# Shaping a nanobody against a putative pre-16S rRNA nuclease

Let's begin with a glutamate near the end of the target's last helix, where the starting nanobody gathers several side chains from a single loop. Around it lie a largely helical surface and a loop bearing leucines and a phenylalanine. The target is a putative pre-16S rRNA nuclease from Bacteroidota, possibly just one domain of it.

Target sequence: MTGGRTIGIDFGTKRVGLAIADPLNLFSQPVGTYSPDEVVDVLKRLKADEGLALIVIGWPFEEDGSEGKATERVQNYLNRLANLFPKTRFVKHDERYTTHQARELIKAGSKPSLKKSGRGRVDTAAACIILQEYLEDAY

Starting nanobody: QVQLQESGGGLVQAGGSLRLSCKASGITFRFSVFTWYRQAPGKERELVALITRRGRTYTVDSVKGRFTISRDNVQNTVYLEMNNLKPEDTAVYYCNANDLVALENYWGQGTQVTVSS

Computed backbone of the complex, before any changes:
């Protein structure tokens, strides 16, 4: 039985990017960029409407594969979400290589013209890439 | 300027083969997911096959074993090899790109495939 949709998260302390997989888990789609608290409201609505089966969250390992302050902050947020959504599965996605290269392309593709909308777009695109990489590994 | 240009369609006898091409420009090809869709007259557009950035594929059951999607990251081209064609495969075939960097979804103009009995 399907338990709902699969979500990708690019966590930041101020801005969180969200992506969602199609119902067949073939490809990622953008949802948007939100504060960490707003994400909770979005996820609650999604759970009520379609179910919330899996959250894939980017994991910012140090280059040597160790964990540090960045992964500690993501872990704290993951723990908060896990308490709120106890039936939802969580997966940590290693960001060190392909996701990192994609982030550089996302930044290079943004206009240097200081458009405010560009920051939200970067976080959402990162979430899409995190989720897409997971989908490729899982299928 | 973004462009998805389909080619390779045409008229073919049942049991025949065609190879569709989708040449892409102006997109982040290596970070794009590509899908072939088709639409027969009076019907809704339907997904036929999908290929991810790392080359994993999905093909709908009605064409599984007959159609193969592939991509060439050097030539920026996606292919649909169609074998053992049937009259029900008659449709306009569309290439679609979901560019994960640009956050844009692009469509080609389509190429007609007609399979006669």
């Amino acid at each position: 039985m399907t338990g709902g949709r699969t979500i990708g998260i690019d966590f930041g302390t101020k801005r969180v990017g969200l992506a969602i997989a199609d119902p067949l888990n073939l490809f990622s789609q953008p949802v948007g960029t939100y504060s960490p608290d707003e994400v909770v409201d979005v996820l609650k609505r999604l759970k009520a409407d379609e179910g919330l089966a899996l959250i894939v969250i980017g994991w910012p390992f140090e280059e040597d594969g160790s964990e540090g302050k960045a992964t500690e902050r993501v872990q704290n947020y993951l723990n908060r979400l896990a308490n709120l959504f106890p039936k939802t599965r969580f997966v940590k996605h290693d960001e060190r290589y392909t996701t990192h290269q994609a982030r550089e392309l996302i930044k290079a593709g943004s206009k240097p013209s200081l458009k405010k909308s560009g920051r939200g777009r970067v976080d959402t695109a990162a979430a899409c890439i995190i989720l897409q990489e997971y989908l490729e590994d899982a299928y | 300027q973004v462009q998805l240009q389909e080619s390779g369609g045409g008229l073919v006898q049942a049991g025949g083969s065609l190879r569709l091409s989708c040449k892409a420009s102006g997109i982040t090809f290596r970070f794009s997911v590509f899908t072939w869709y088709r639409q027969a007259p009076g019907k809704e557009r339907e997904l036929v096959a999908l290929i991810t950035r790392r080359g994993r594929t999905y093909t709908v059951d009605s064409v599984k074993g007959r159609f193969t999607i592939s991509r060439d990251n050097v030539q920026n081209t996606v292919y649909l090899e169609m074998n053992n064609l049937k009259p029900e495969d008659t449709a306009v075939y569309y290439c679609n790109a979901n560019d994960l960097v640009a956050l844009e979804n692009y469509w080609g103009q389509g190429t007609q495939v007609t399979v006669s009995s």

Every structure and every effect on binding here is a computational prediction, and none is measured. Numbering runs sequentially along each chain, without an antibody scheme, so our glutamate is the target's Glu136. All swaps are in the binder, and each round is compared with the parent sequence, the best design up to that point.

## 1. Val33Phe and Arg56Lys

Together, these swaps bring a large predicted regression from the parent sequence. Val33, in CDR1, rests against the target's Gln132, while Arg56, in CDR2, meets target Glu136 and Tyr139. The variant has no reliable binding pose, and we cannot blame either swap alone.

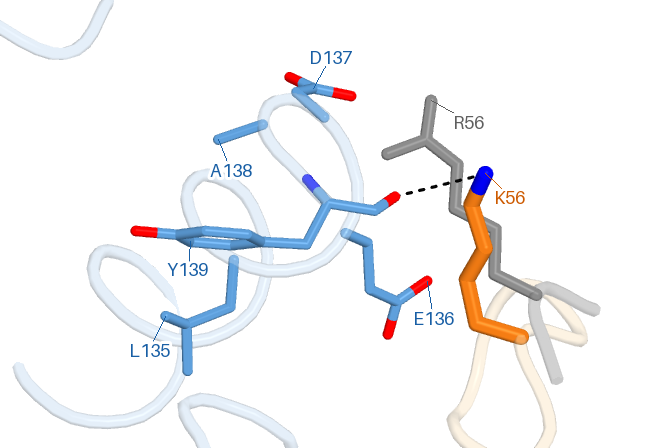
Arg56Lys beside target Glu136 and Tyr139, with the old side chain gray, the new one orange and target residues blue. Each close-up shows one of several predicted models, with close polar atoms joined by dashes; some don't hold up in repeat predictions, and the text doesn't count them.

## 2. Leu103Tyr

The Leu103Tyr variant's engagement with the target likely fades sharply. This CDR3 leucine nestles against target Thr124, Ala125 and Cys128. With tyrosine, no convincing pose emerges, perhaps because the ring is too bulky for that spot.

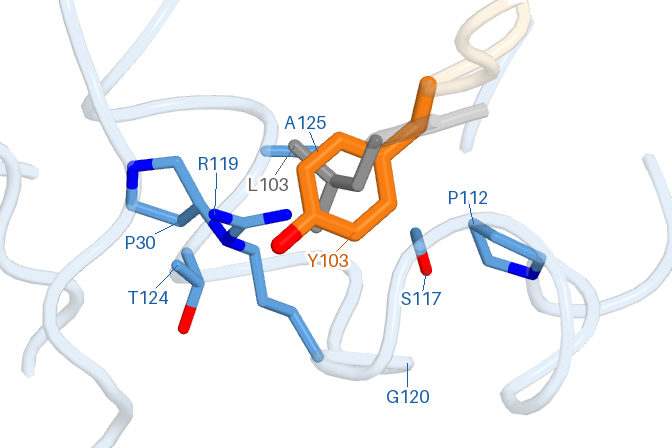
Leu103Tyr near target Pro30, Thr124 and Ala125.

## 3. Val33Ile

Introduced into the binder, Val33Ile improves the predicted affinity. Isoleucine keeps target Gln132 and also reaches Phe27, so one extra carbon seems to fill a gap. Elsewhere, binder Tyr58 picks up target Leu24, Leu103 meets target Pro30, and Ala102 makes a backbone hydrogen bond to target Arg121. We carry Ile33 forward.

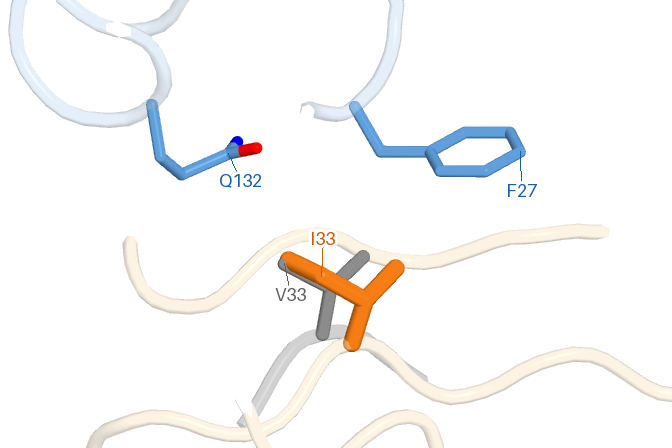
Val33Ile with target Phe27 and Gln132.

## 4. Tyr58His

Tyr58His makes essentially no predicted difference. In CDR2, tyrosine covers the target's Leu24 and Leu26, whereas histidine touches only Leu26. A smaller ring apparently suffices, but the parent sequence stays.

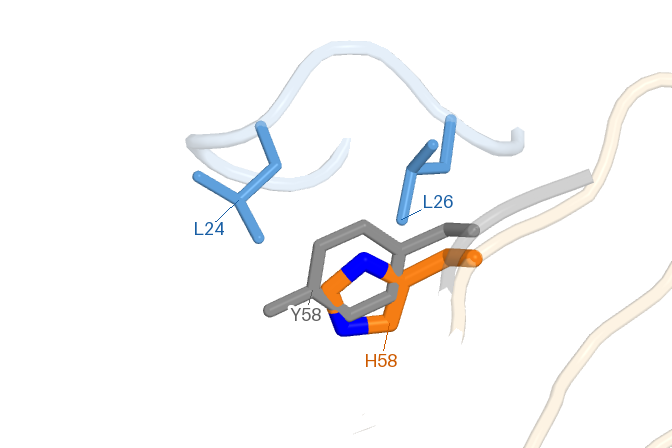
Tyr58His with target Leu24 and Leu26.

## 5. Arg56Ser

With Arg56Ser, engagement likely falls away steeply. In the current parent sequence, Arg56 hydrogen-bonds to the backbone of target Asn25 and lies against Leu26 and Tyr139. Serine is presumably too short to span these, and the complex has no dependable pose.

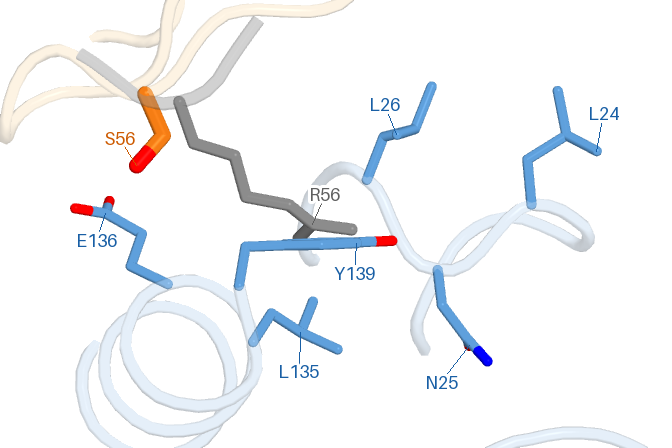
Arg56Ser near target Asn25, Leu26 and Tyr139.

## 6. Gly55Ser and Asn98Arg

This pair raises the predicted affinity. In CDR2, Gly55 only grazes target Glu136, and serine has no lasting contact. In CDR3, Asn98 merely brushes target Phe27 and Ser28, while arginine settles against Phe27. That packing could help, but the credit belongs to the pair, and both join the parent sequence.

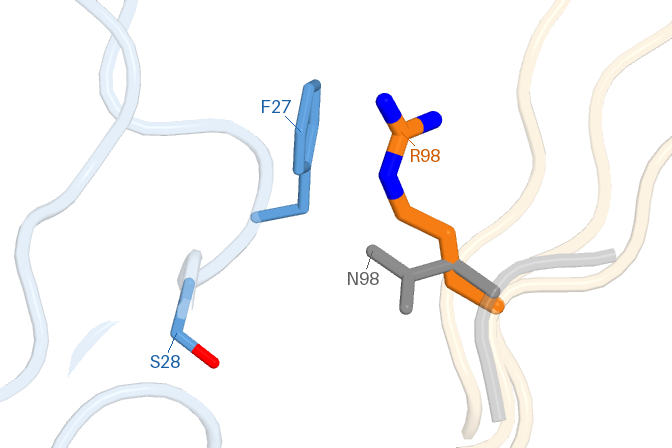
Asn98Arg with target Phe27 and Ser28.

## 7. Arg98Tyr

Arg98Tyr is predicted to be level with the parent sequence. Tyrosine also leans on target Phe27 and adds a hydrogen bond to the backbone of target Ser28, while binder Leu103 loses target Arg121. A positive charge seems unnecessary here, though Arg98 stays.

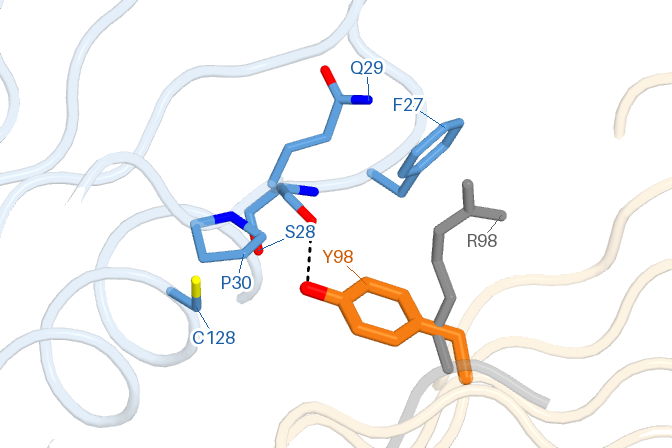
Arg98Tyr near target Phe27 and Ser28.

## 8. Leu100Arg

The Leu100Arg variant's engagement likely weakens greatly. This CDR3 leucine sits on target Ile129 and Gln132; arginine instead hydrogen-bonds to the backbone of target Ser28. The pose shifts, and binder Arg30, Arg53 and Tyr58 each lose a contact. A charged group probably suits this greasy seat poorly.

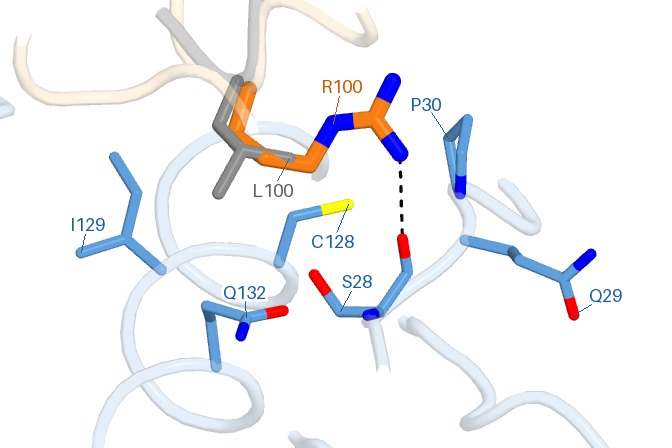
Leu100Arg among target Ser28, Ile129 and Gln132.

## 9. Thr28Asp

Thr28Asp compromises the predicted affinity. At this CDR1 position, both side chains scarcely reach target Leu105, so the contacts do not explain the loss.

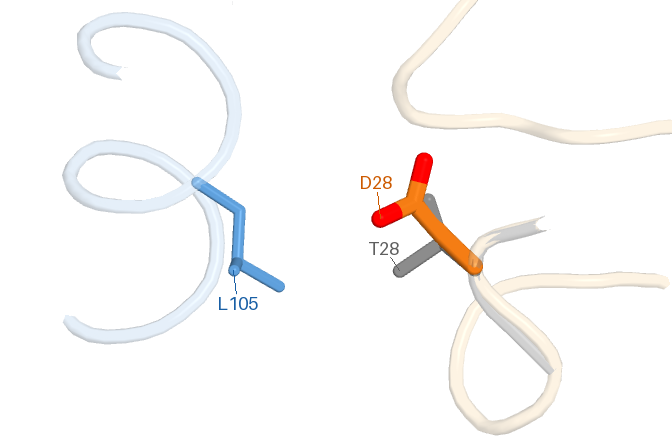
Thr28Asp beside target Leu105.

## 10. Tyr58Arg

Tyr58Arg is a major predicted step back. Arginine keeps target Leu26 but gives up Leu24. Meanwhile, binder Arg54 gains a salt bridge to target Glu136, and Arg53 stops packing against target Glu133. Histidine also gives up Leu24 without penalty, so the trouble more plausibly lies in trading a ring for a flexible, charged chain.

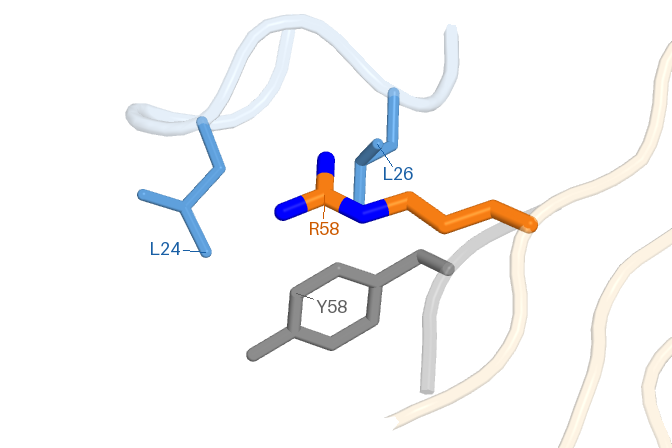
Tyr58Arg with target Leu24 and Leu26.

## 11. Tyr58Phe

With Tyr58Phe, engagement likely remains steady. Phenylalanine covers both target leucines just as tyrosine does, suggesting that the hydroxyl is dispensable. We keep Tyr58.

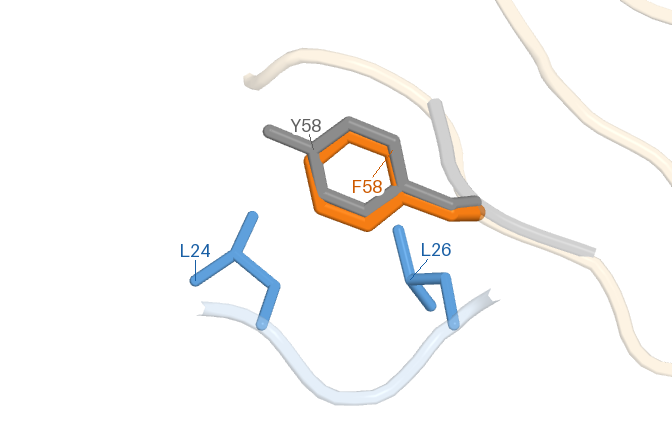
Tyr58Phe with target Leu24 and Leu26.

## 12. Arg53Phe

Arg53Phe conserves the predicted affinity. This CDR2 arginine lies along target Glu133 and Glu136, with a salt bridge to the first and a backbone hydrogen bond to the second. Phenylalanine drops both bonds and rests on target Gln132 and Glu133. Packing apparently compensates, and the parent sequence stands.

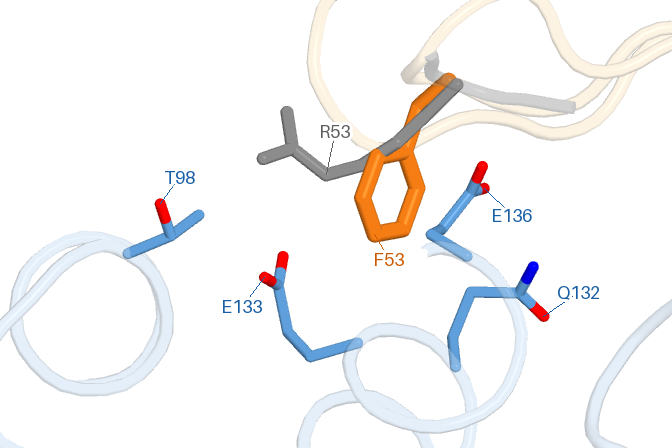
Arg53Phe near target Gln132, Glu133 and Glu136.

## 13. Arg54Tyr

Arg54Tyr falls far behind the parent sequence in the prediction. Arg54, also in CDR2, forms salt bridges with target Glu133 and Asp137, plus a backbone hydrogen bond to Glu136. Tyrosine still touches Glu136 and hydrogen-bonds to target Thr98, but those three bonds vanish, as does binder Arg53's packing on Glu133. This acidic patch seems to want a positive charge here.

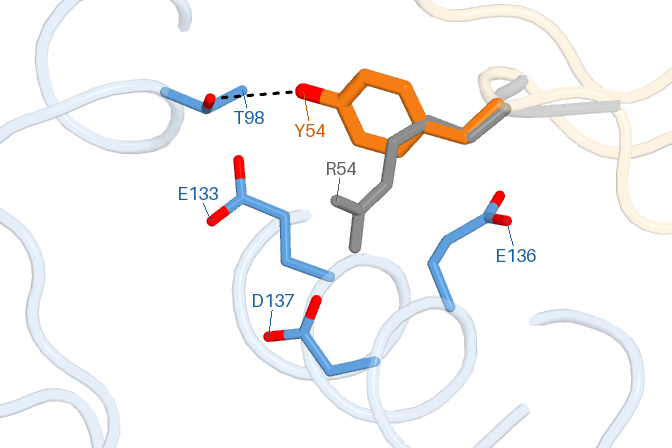
Arg54Tyr among target Thr98, Glu133, Glu136 and Asp137.

## 14. Ile33Met

The Ile33Met variant's engagement likely drops substantially. Methionine retains target Phe27 and Gln132, but the surroundings rearrange. Binder Leu50 and Thr52 gain packing on target Leu26 and Phe27, respectively, while Arg53 loses its packing on target Glu133 and Arg98 leaves Phe27. A compact, branched side chain may fit better than a long, flexible one.

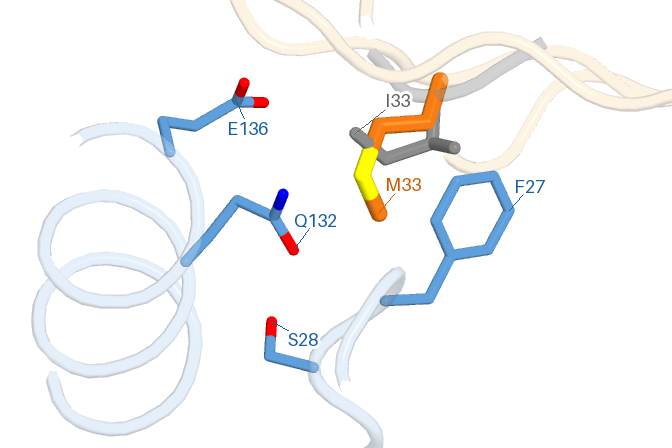
Ile33Met with target Phe27 and Gln132.

## 15. Arg53Leu

Arg53Leu strengthens the predicted affinity. Leucine gives up the salt bridge to target Glu133, lies against Gln132 and Glu136, and preserves the backbone hydrogen bond to Glu136. As with phenylalanine, packing seems able to replace charge here. Leu53 enters the parent sequence.

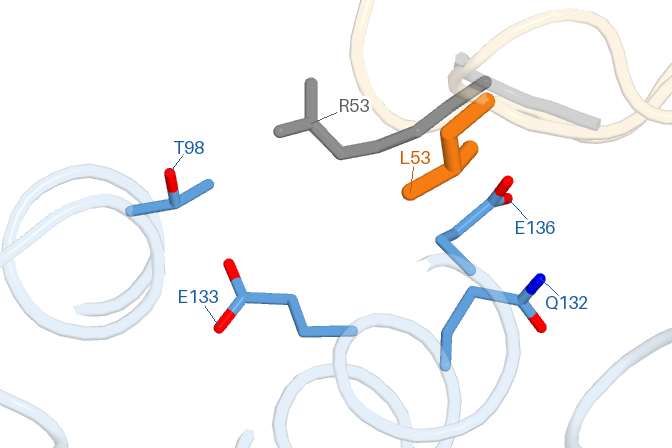
Arg53Leu near target Gln132, Glu133 and Glu136.

## 16. Arg56Phe and Arg98Ile

These two swaps mark a large predicted decline. Phe56 keeps target Tyr139 and meets Glu136, but abandons Leu26 and the hydrogen bond to Asn25. Ile98 presses on target Phe27, which Arg98 by now only skims, and binder Thr52 gains packing on Glu136. Round 5 makes losing Arg56 a plausible cause, though neither swap is tested alone.

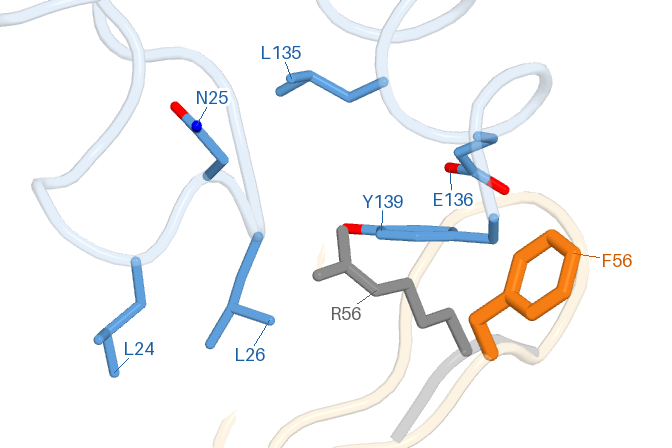
Arg56Phe near target Asn25, Leu26, Glu136 and Tyr139.

## 17. Phe31Met

With Phe31Met, engagement likely fades. The CDR1 ring spans target Thr98, Ala102, Leu105 and Ile129, whereas methionine holds only Ile129. Binder Arg30 also loses its hydrogen bond to target Gln101. This surface appears to need a broad side chain.

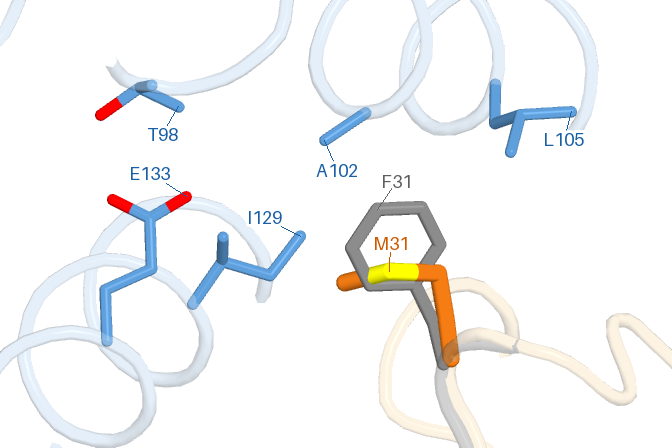
Phe31Met among target Thr98, Ala102, Leu105 and Ile129.

## 18. Leu53Tyr

Leu53Tyr leaves the predicted affinity about where it is. Tyrosine keeps target Gln132 and trades the Glu136 contacts for packing and a hydrogen bond with Glu133. Binder Arg54 gains a salt bridge to Glu133, Thr52 packs against Glu136, and Leu103 reaches target Pro30. The changes seem to balance, and Leu53 stays.

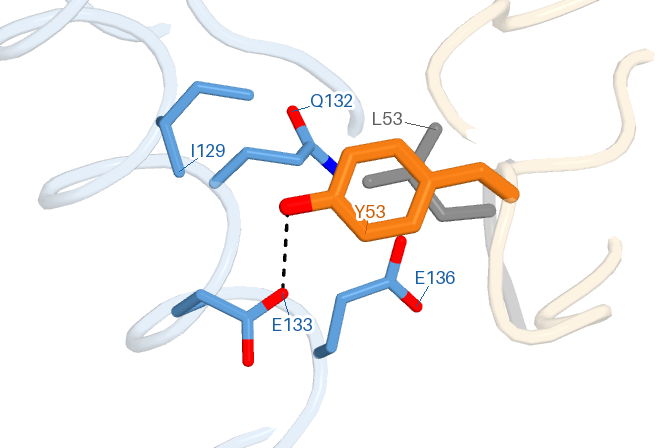
Leu53Tyr near target Gln132, Glu133 and Glu136.

## What this target wants

The best design comes from round 15 and carries Val33Ile, Arg53Leu, Gly55Ser and Asn98Arg. It is predicted to bind far better than the start, with a confidently modelled interface.

Final nanobody: QVQLQESGGGLVQAGGSLRLSCKASGITFRFSIFTWYRQAPGKERELVALITLRSRTYTVDSVKGRFTISRDNVQNTVYLEMNNLKPEDTAVYYCNARDLVALENYWGQGTQVTVSS

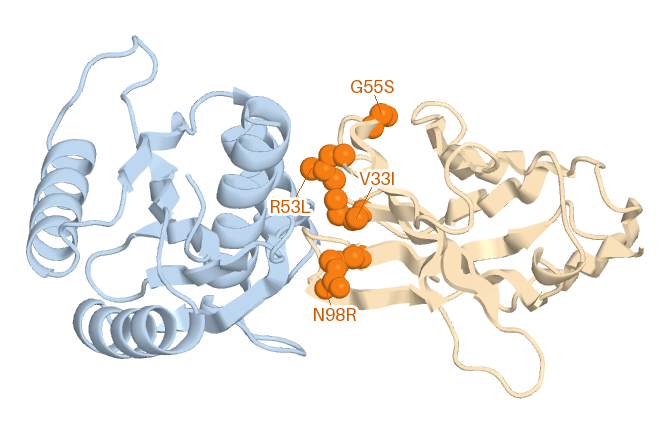
The final complex, with the target pale blue, the binder pale orange and side chains that differ from the start as orange spheres.

The predictions favor hydrophobic side chains of the right shape. Binder Phe31 spreads over the target's helices, Ile33 links target Phe27 and Gln132, Leu100 sits on target Ile129, and Leu103 fits against target Thr124 and Ala125. Binder position 58 prefers a ring beside the target's loop leucines, and position 98 accepts arginine or tyrosine near target Phe27.

Around our opening glutamate, charge pays off selectively. The predictions favor Arg54 facing the target's acidic patch and Arg56 reaching the backbone of target Asn25, but leucine or tyrosine at binder position 53. They argue against arginine at 58 or 100, methionine at 31 or 33, tyrosine at 54 or 103, serine at 56 and aspartate at 28.